Client: The target is argininosuccinate lyase from Paracoccaceae: MIGRSAFTVVALAAMTLPALADDVTFTLSNMSSADLTEFYASPVGNDNWEENILGGGVLSAGASGEVTINGAQGCDYDLRMVFADGDVVEDSSNICDTATYTIQ

The starting minibinder is: QPGHTVRRQRPGELSPRAIAARRRRAAKKQAKEAALRAGGRFRKEPYNVYMRIFNPDGSIEDIVVTQYRDILIPQ

Co-folded model of the target and the binder:
Amino acid sequence: MIGRSAFTVVALAAMTLPALADDVTFTLSNMSSADLTEFYASPVGNDNWEENILGGGVLSAGASGEVTINGAQGCDYDLRMVFADGDVVEDSSNICDTATYTIQ
Amino acid sequence: QPGHTVRRQRPGELSPRAIAARRRRAAKKQAKEAALRAGGRFRKEPYNVYMRIFNPDGSIEDIVVTQYRDILIPQ
């Protein structure tokens, strides 16, 4: 009773290929003598720093943090670090090639 | 694999990379403002950033922050 093959046309939907976005993980190591009170990582091209990645927390002197950015927009990021003693460090880095970002 | 080390500068002193980053951000801000004046539109796309902190006393703290990026809408 079975003998009819339905001809199934599988239409390949044209996939819009977004730029591939991978999660990026790196370690932020505070080897300085001051507590880090704010941390920002923003892809090159953004016009603001966005939210403080520490939330309301602190990356104490001697502490480290594993940072994961879901769907990173490329690898080049601008970084901003604010310390309890009022010091501010700004930098840029290729976070895809940086396993550990160390503050001294 | 390779590490990156930044040394804290004296207060008020910026590294060459920090100066370049500020210039790039200013140029991108100007470009975004120009695109808006020309009728361009942007949407906000959410993404999460996770941080797991390992404290010297052995304690661990987990943080999740939702951020937004601007995406130019094709015209």

Consultant: Every structure and binding outcome discussed here is a computer prediction, with no measurement behind it.

Client: What does V65A do, in the binder's third strand?

Consultant: It is predicted to leave binding unchanged, so the starting design remains the incumbent. Val65 rests against the target's Glu51 and Ile53, while the shorter alanine reaches only Ile53. The Glu51 contact appears dispensable.

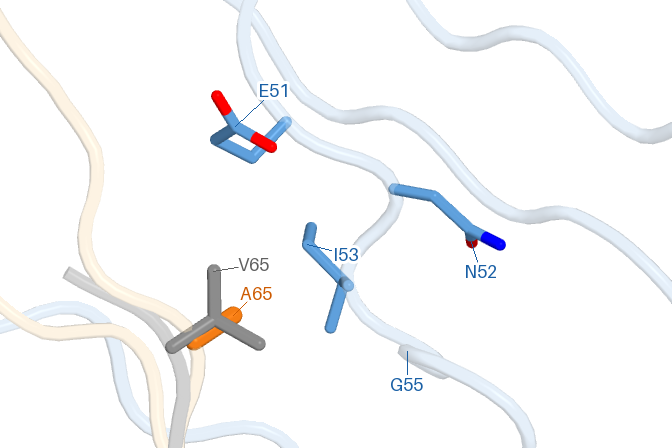
V65A beside target Glu51 and Ile53, with the old side chain gray, the new one orange and target residues blue. In every panel, a dashed line is a polar contact in that particular model; the text counts only contacts that most of the models share.

Client: And P11R, in the loop before the binder's helix?

Consultant: Expected affinity stays about the same. Pro11 only grazes the target's Asp87, and arginine finds no lasting partner. Placing a positive charge near an acid does not guarantee a salt bridge.

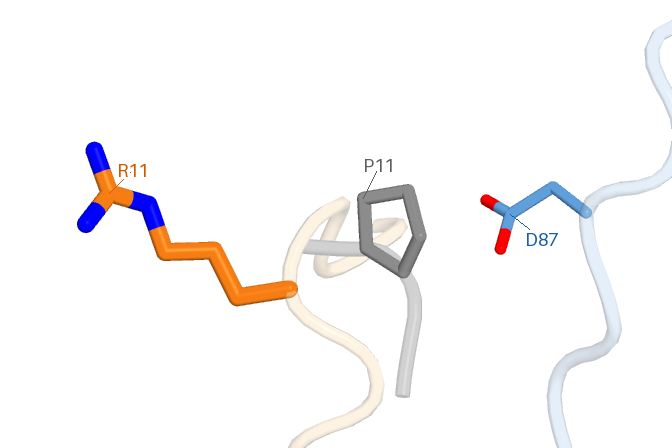
P11R shown with target Asp87.

Client: How does the third-strand swap D70A fare?

Consultant: It ties with the incumbent in silico. Asp70 sits near the target's Asp47, and alanine removes that pairing of negative charges without adding a contact. Any repulsion there probably costs little.

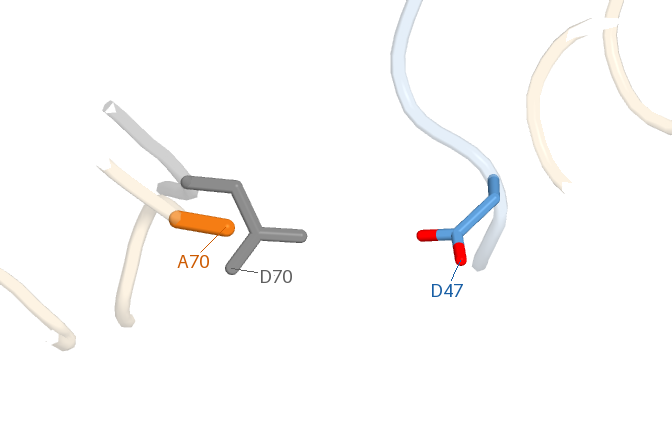
D70A shown with target Asp47.

Client: Back at binder position 65, what about V65Q?

Consultant: This mutant is predicted to bind about as tightly as the incumbent. Glutamine lies against the target's Glu51 and Ile53, as valine does, and its amide gains no hydrogen bond. The position seems tolerant of both small and polar side chains.

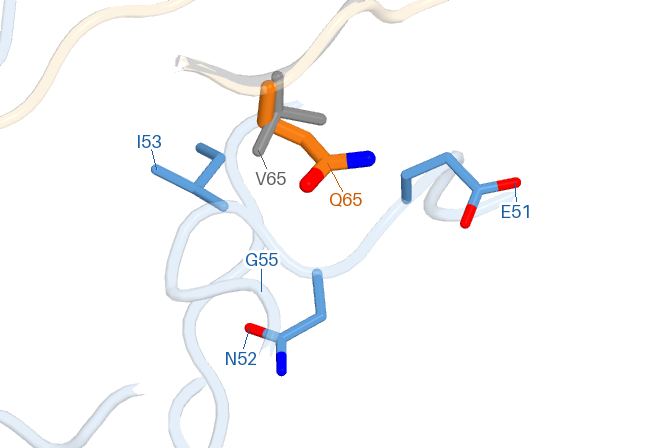
V65Q beside target Glu51 and Ile53.

Client: What happens with H4S, in the binder's first strand?

Consultant: Predicted binding holds steady. Serine gives up histidine's hydrogen bond to the target's Asp91, but keeps the backbone bonds to Thr100 and Thr102 and the contact with Tyr101. That strand pairing, which needs no particular side chain, may be enough to hold the segment.

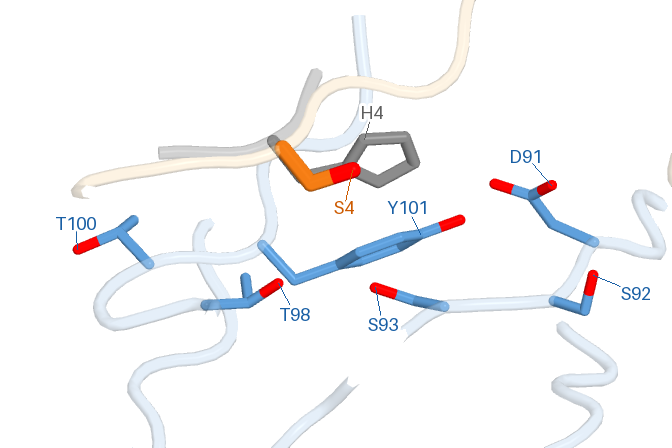
H4S among target Asp91, Thr100 and Tyr101.

Client: And H4R at the same position?

Consultant: That swap is expected to enhance affinity, and the mutant becomes the incumbent. Arginine turns the hydrogen bond with the target's Asp91 into a salt bridge, preserving the strand pairing and the Tyr101 contact. Nearby, binder Gln9 gains a backbone bond to target Val88, and binder Arg8 gains a hydrogen bond to target Ser33 while leaving Val89. Since serine makes no difference, arginine's reach and positive charge are the likely advantage.

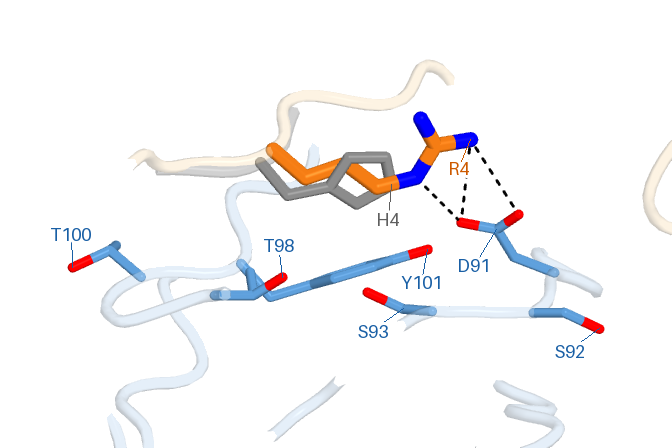
H4R among target Asp91, Thr100 and Tyr101.

Client: What comes of S15E, just ahead of the binder's helix?

Consultant: No change in affinity is expected, so it is not kept. Ser15 brushes the target's Glu90, and glutamate makes no stable contact, presumably staying clear of that like charge.

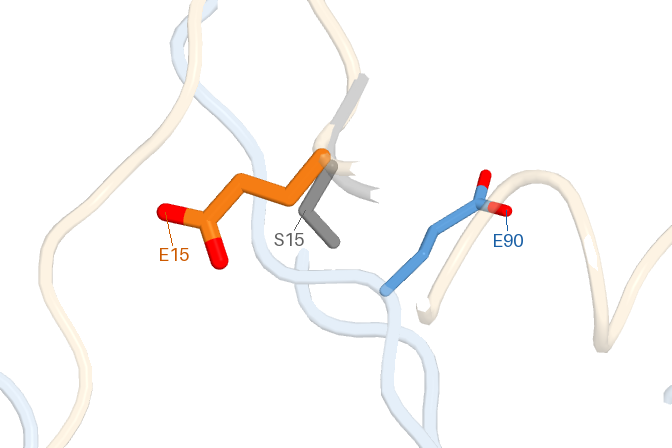
S15E shown with target Glu90.

Client: How about reversing a third-strand charge with E61K?

Consultant: The mutant performs like the incumbent in silico. Glu61 skims the target's Val58, and lysine skims Gly57 instead. Neither has a charged partner across the interface, which may be why the sign matters little.

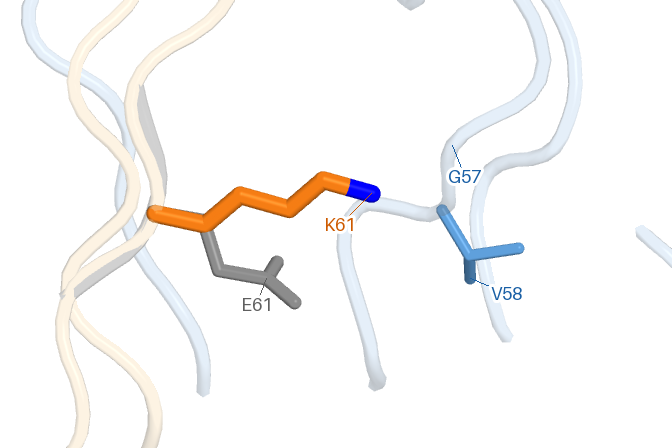
E61K near target Gly57 and Val58.

Client: What does R52Q do in the binder's second strand?

Consultant: It is predicted neither to strengthen nor to weaken binding. Arg52 bonds to the target's Glu66 through the backbone, and glutamine does the same. Although arginine and glutamate suggest a salt bridge, this link appears independent of charge.

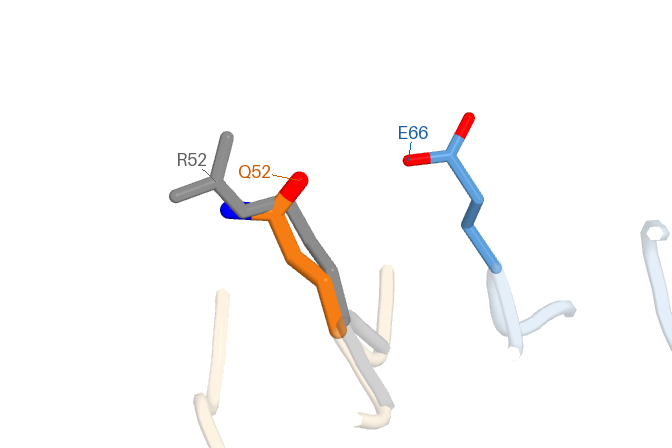
R52Q shown with target Glu66.

Client: Suppose L14R/A18V/R24M/K32R come together, in and just before the helix?

Consultant: That combination is predicted to weaken binding and is dropped. Binder Arg24 has a salt bridge to target Asp78 and a hydrogen bond to Ser92; methionine loses these and retains only the contact with Val44. Binder position 18 shifts from target Glu90 to Asp91, position 14 loses its faint contacts with Val88 and Glu90, and position 32 keeps its salt bridge to Asp47. Losing Arg24 is a plausible cause, but no mutant tests it alone.

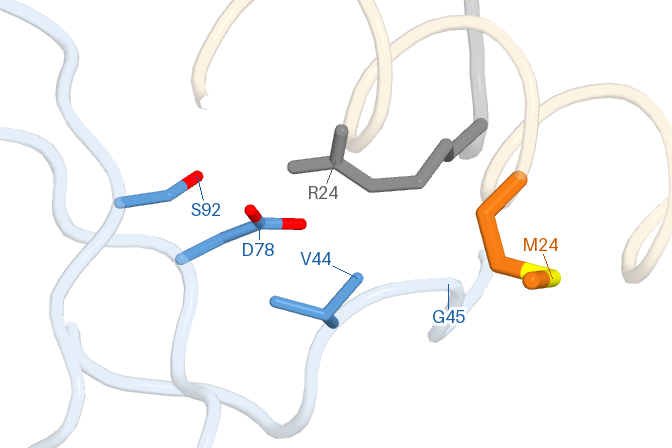
R24M among target Val44, Asp78 and Ser92.

Client: And R8V/K29Y/R52S/I53Y, spread over a loop, the helix and the second strand?

Consultant: This mutant is expected to be a far weaker binder, so the incumbent stays. Binder Arg8 lies against the target's Phe83 and Ile103 and forms salt bridges with Asp85 and Asp87. Valine cannot pair with those acids and, in a shifted pose, sits by target Thr98 and Tyr101. Binder Arg4 also loses its bridge to target Asp91. The binder's Tyr29 meets target Val44, its Tyr53 spreads from target Leu59 onto Leu54, Gly57 and Val58, and its Ser52 keeps the backbone pairing. The added aromatic contacts evidently do not compensate. R8V is the leading suspect, though its effect is not isolated.

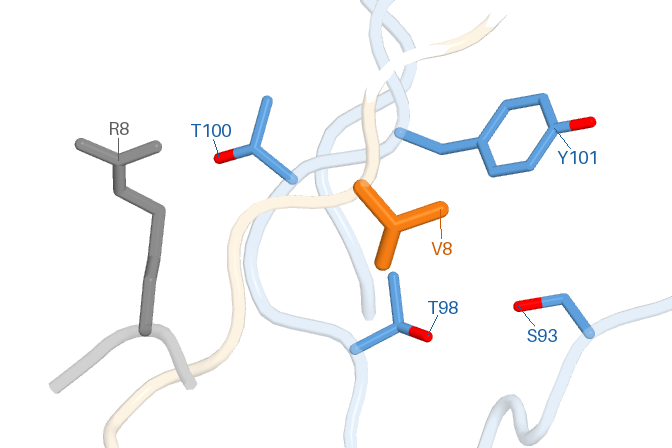
R8V near target Thr98 and Tyr101, with the old binder laid onto the new pose.

Client: What is the result of K28A, in the helix?

Consultant: It outperforms the incumbent in silico and is carried forward alongside H4R. Lys28 lies along the target's Gly45, Asn46 and Asp47 without forming a salt bridge, and alanine still touches Gly45 and Asp47. No new contact explains the gain. Alanine may fit this loop more easily, and it generally favors a helix.

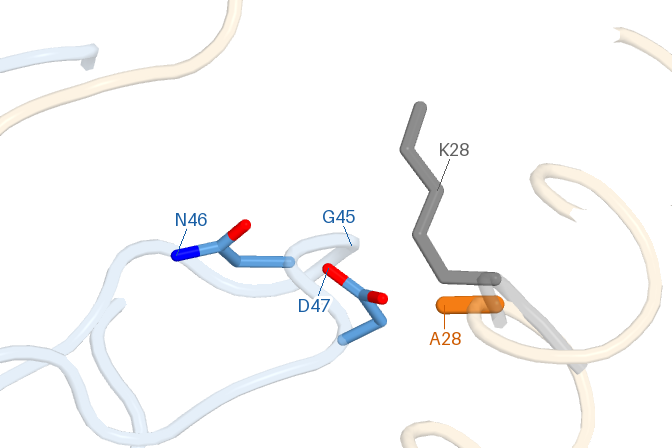
K28A beside target Gly45, Asn46 and Asp47.

Client: How does Y68N do, in the third strand?

Consultant: Predicted affinity is essentially unaltered. Tyrosine and asparagine both make only glancing contact with the target's Glu50, so the ring seems to contribute little.

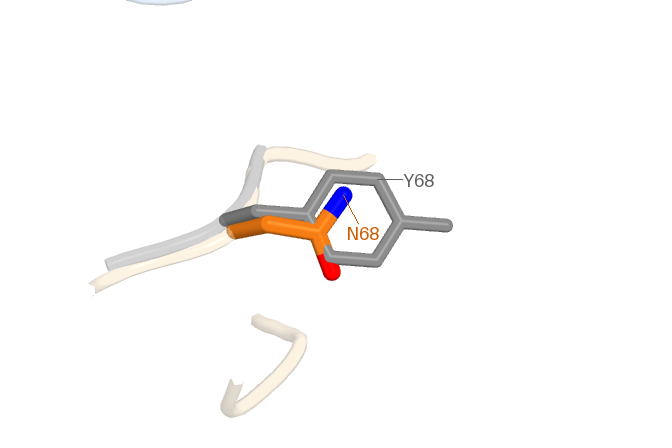
Y68N, with no target residue close enough to be drawn.

Client: What about Q30R/R43V/V65A/T66P, across the helix and the second and third strands?

Consultant: The mutant is predicted to bind more tightly and becomes the incumbent, with all four swaps retained. Binder positions 30 and 43 have no persistent target contact before or after, position 65 stays against target Ile53, and position 66 stays at the fringe of Glu51. Elsewhere, binder Arg69 gains a hydrogen bond to the backbone of target Asn70, while binder Tyr47 leaves target Ile69. These contacts do not clearly explain the gain. V65A alone is neutral in the starting design, and the other swaps are not tested separately, so none can take the credit.

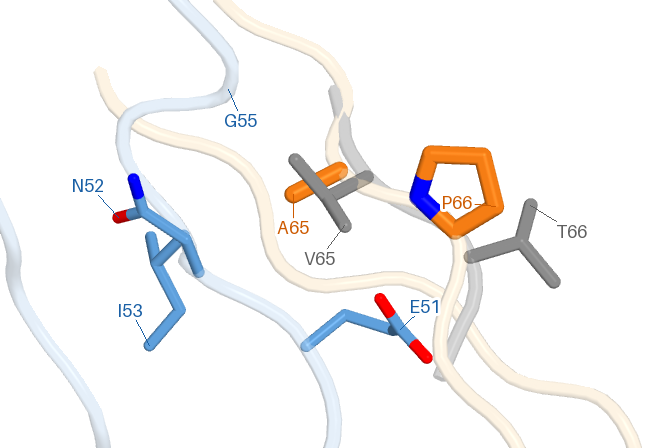
V65A/T66P beside target Glu51 and Ile53.

Client: What follows from R25N, in the helix?

Consultant: It is expected to reduce affinity. Binder Arg25 forms a salt bridge with the target's Asp78, leans on Trp49 and donates hydrogen bonds to the backbone of Asn46 and Asn48. Asparagine trades all that for a contact with target Asp47. It probably lacks both the length and the charge this site favors.

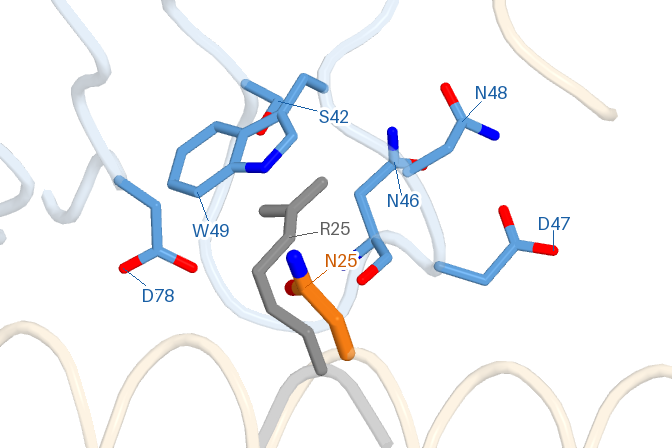
R25N among target Asn46, Asp47, Asn48, Trp49 and Asp78.

Client: And R25D?

Consultant: That mutant is predicted to bind far more weakly, so Arg25 stays. Aspartate loses the same interactions and, despite a hydrogen bond to the backbone of target Gly45, puts a negative charge near target Asp78. Binder Gln9 also loses its hold on target Val88. As asparagine and aspartate are similar in size, repulsion is a reasonable explanation for the larger penalty.

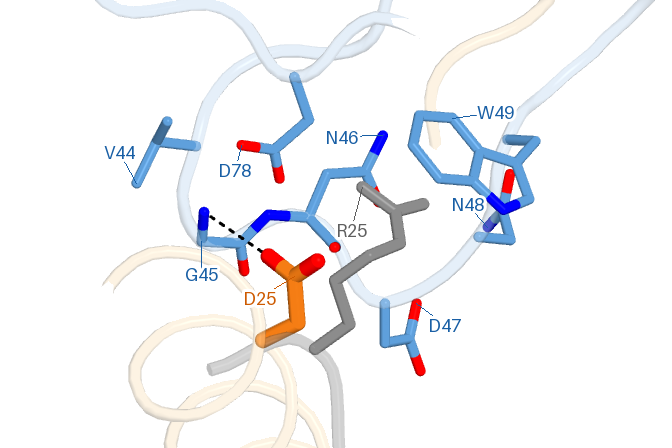
R25D among target Gly45, Trp49 and Asp78.

Client: What does Q1N do at the binder's amino terminus?

Consultant: It matches the incumbent in silico. Gln1 hovers at the edge of the target's Asp97 and Ala99, and asparagine settles against Ala99. A small contact at a chain end apparently adds little.

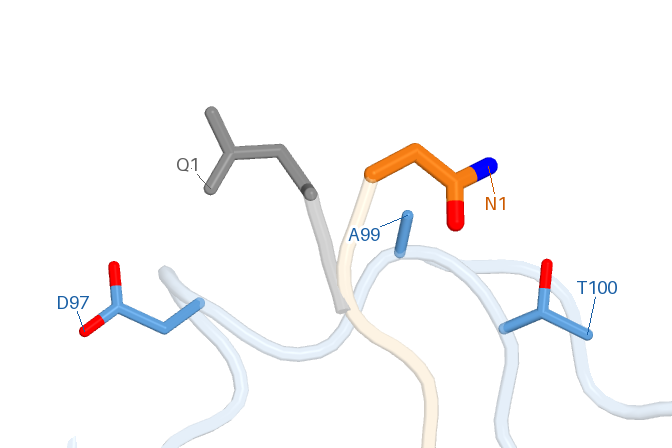
Q1N near target Asp97 and Ala99.

Client: How does R8K fare, in the loop after the first strand?

Consultant: It is expected to be an equally good binder, and the incumbent stands. Lysine keeps the salt bridges to the target's Asp85 and Asp87 and the contacts with Ser32, Phe83 and Ile103, but loses the hydrogen bonds to Ser33 and Gln104. This suggests that a long, positive side chain matters more here than those bonds.

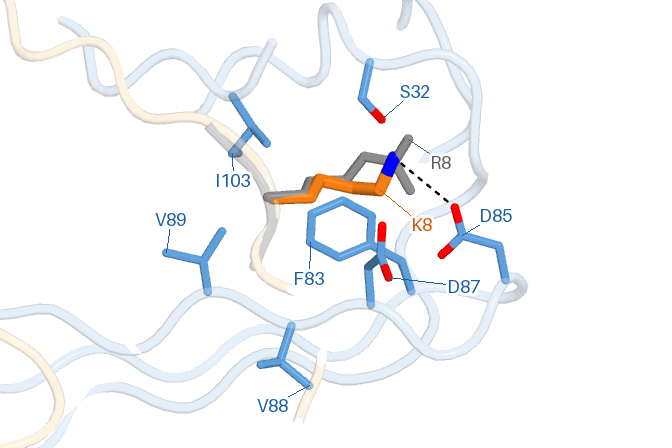
R8K among target Phe83, Asp85, Asp87 and Ile103.

Client: And P66Q, in the third strand?

Consultant: Predicted binding is much the same, so Pro66 remains. Either residue scarcely reaches the target's Glu51, and binder Tyr47 regains target Ile69 with no evident benefit. Proline itself therefore seems unnecessary for the four-swap mutant's gain.

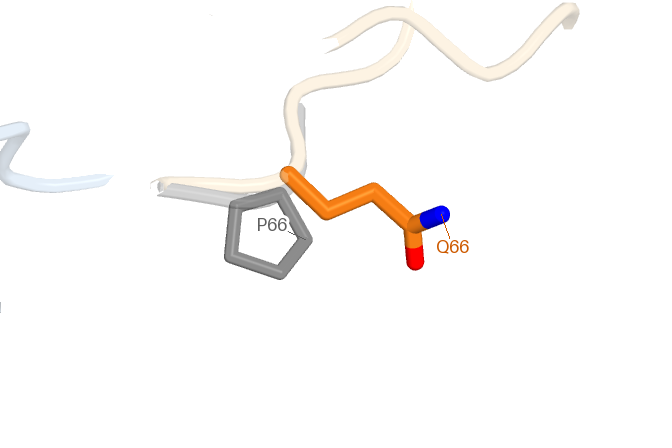
P66Q, with no target residue near enough to be shown.

Client: Which design comes out best overall?

Consultant: The one carrying H4R/K28A/Q30R/R43V/V65A/T66P. It is predicted to bind far more tightly than the starting design, and its interface is modelled with confidence. Its sequence is: QPGRTVRRQRPGELSPRAIAARRRRAAAKRAKEAALRAGGRFVKEPYNVYMRIFNPDGSIEDIVAPQYRDILIPQ

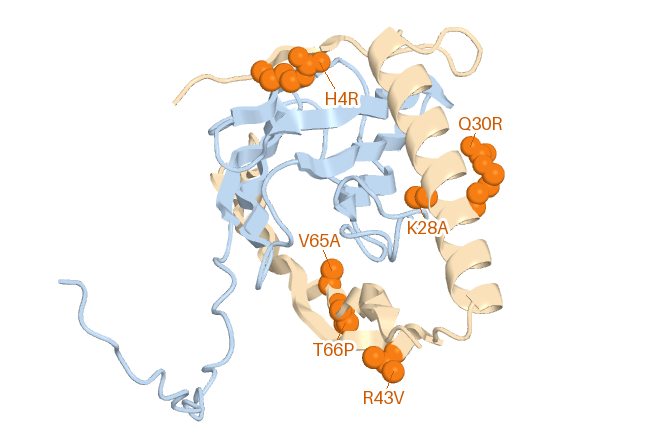
The whole final complex, with the target pale blue, the binder pale orange and side chains that differ from the start as orange spheres.

Client: So what does this target want from a binder?

Consultant: The predictions favor strand pairing combined with long, positive side chains that reach the target's acids. The binder's first strand pairs with target Thr100 to Gln104, and its second with target Ser64 to Asn70. Binder Val6, Val49, Met51 and Ile53 supply hydrophobic contacts alongside, though no single swap tests them.

The best-supported charges are binder Arg4, facing target Asp91, and binder Arg25, facing target Asp78 and Trp49. Binder position 8 accepts arginine or lysine against target Asp85 and Asp87, and Arg24 looks worth keeping on less direct evidence. At binder position 28, alanine is preferred to lysine, while positions 52, 61, 65, 66 and 68 tolerate the single swaps tried.

The predictions argue against a short residue at binder position 25, above all an acidic one, and more tentatively against hydrophobic replacements at 8 and 24. They show no benefit from simply adding positive charge where it finds no partner, as at 11 and 61.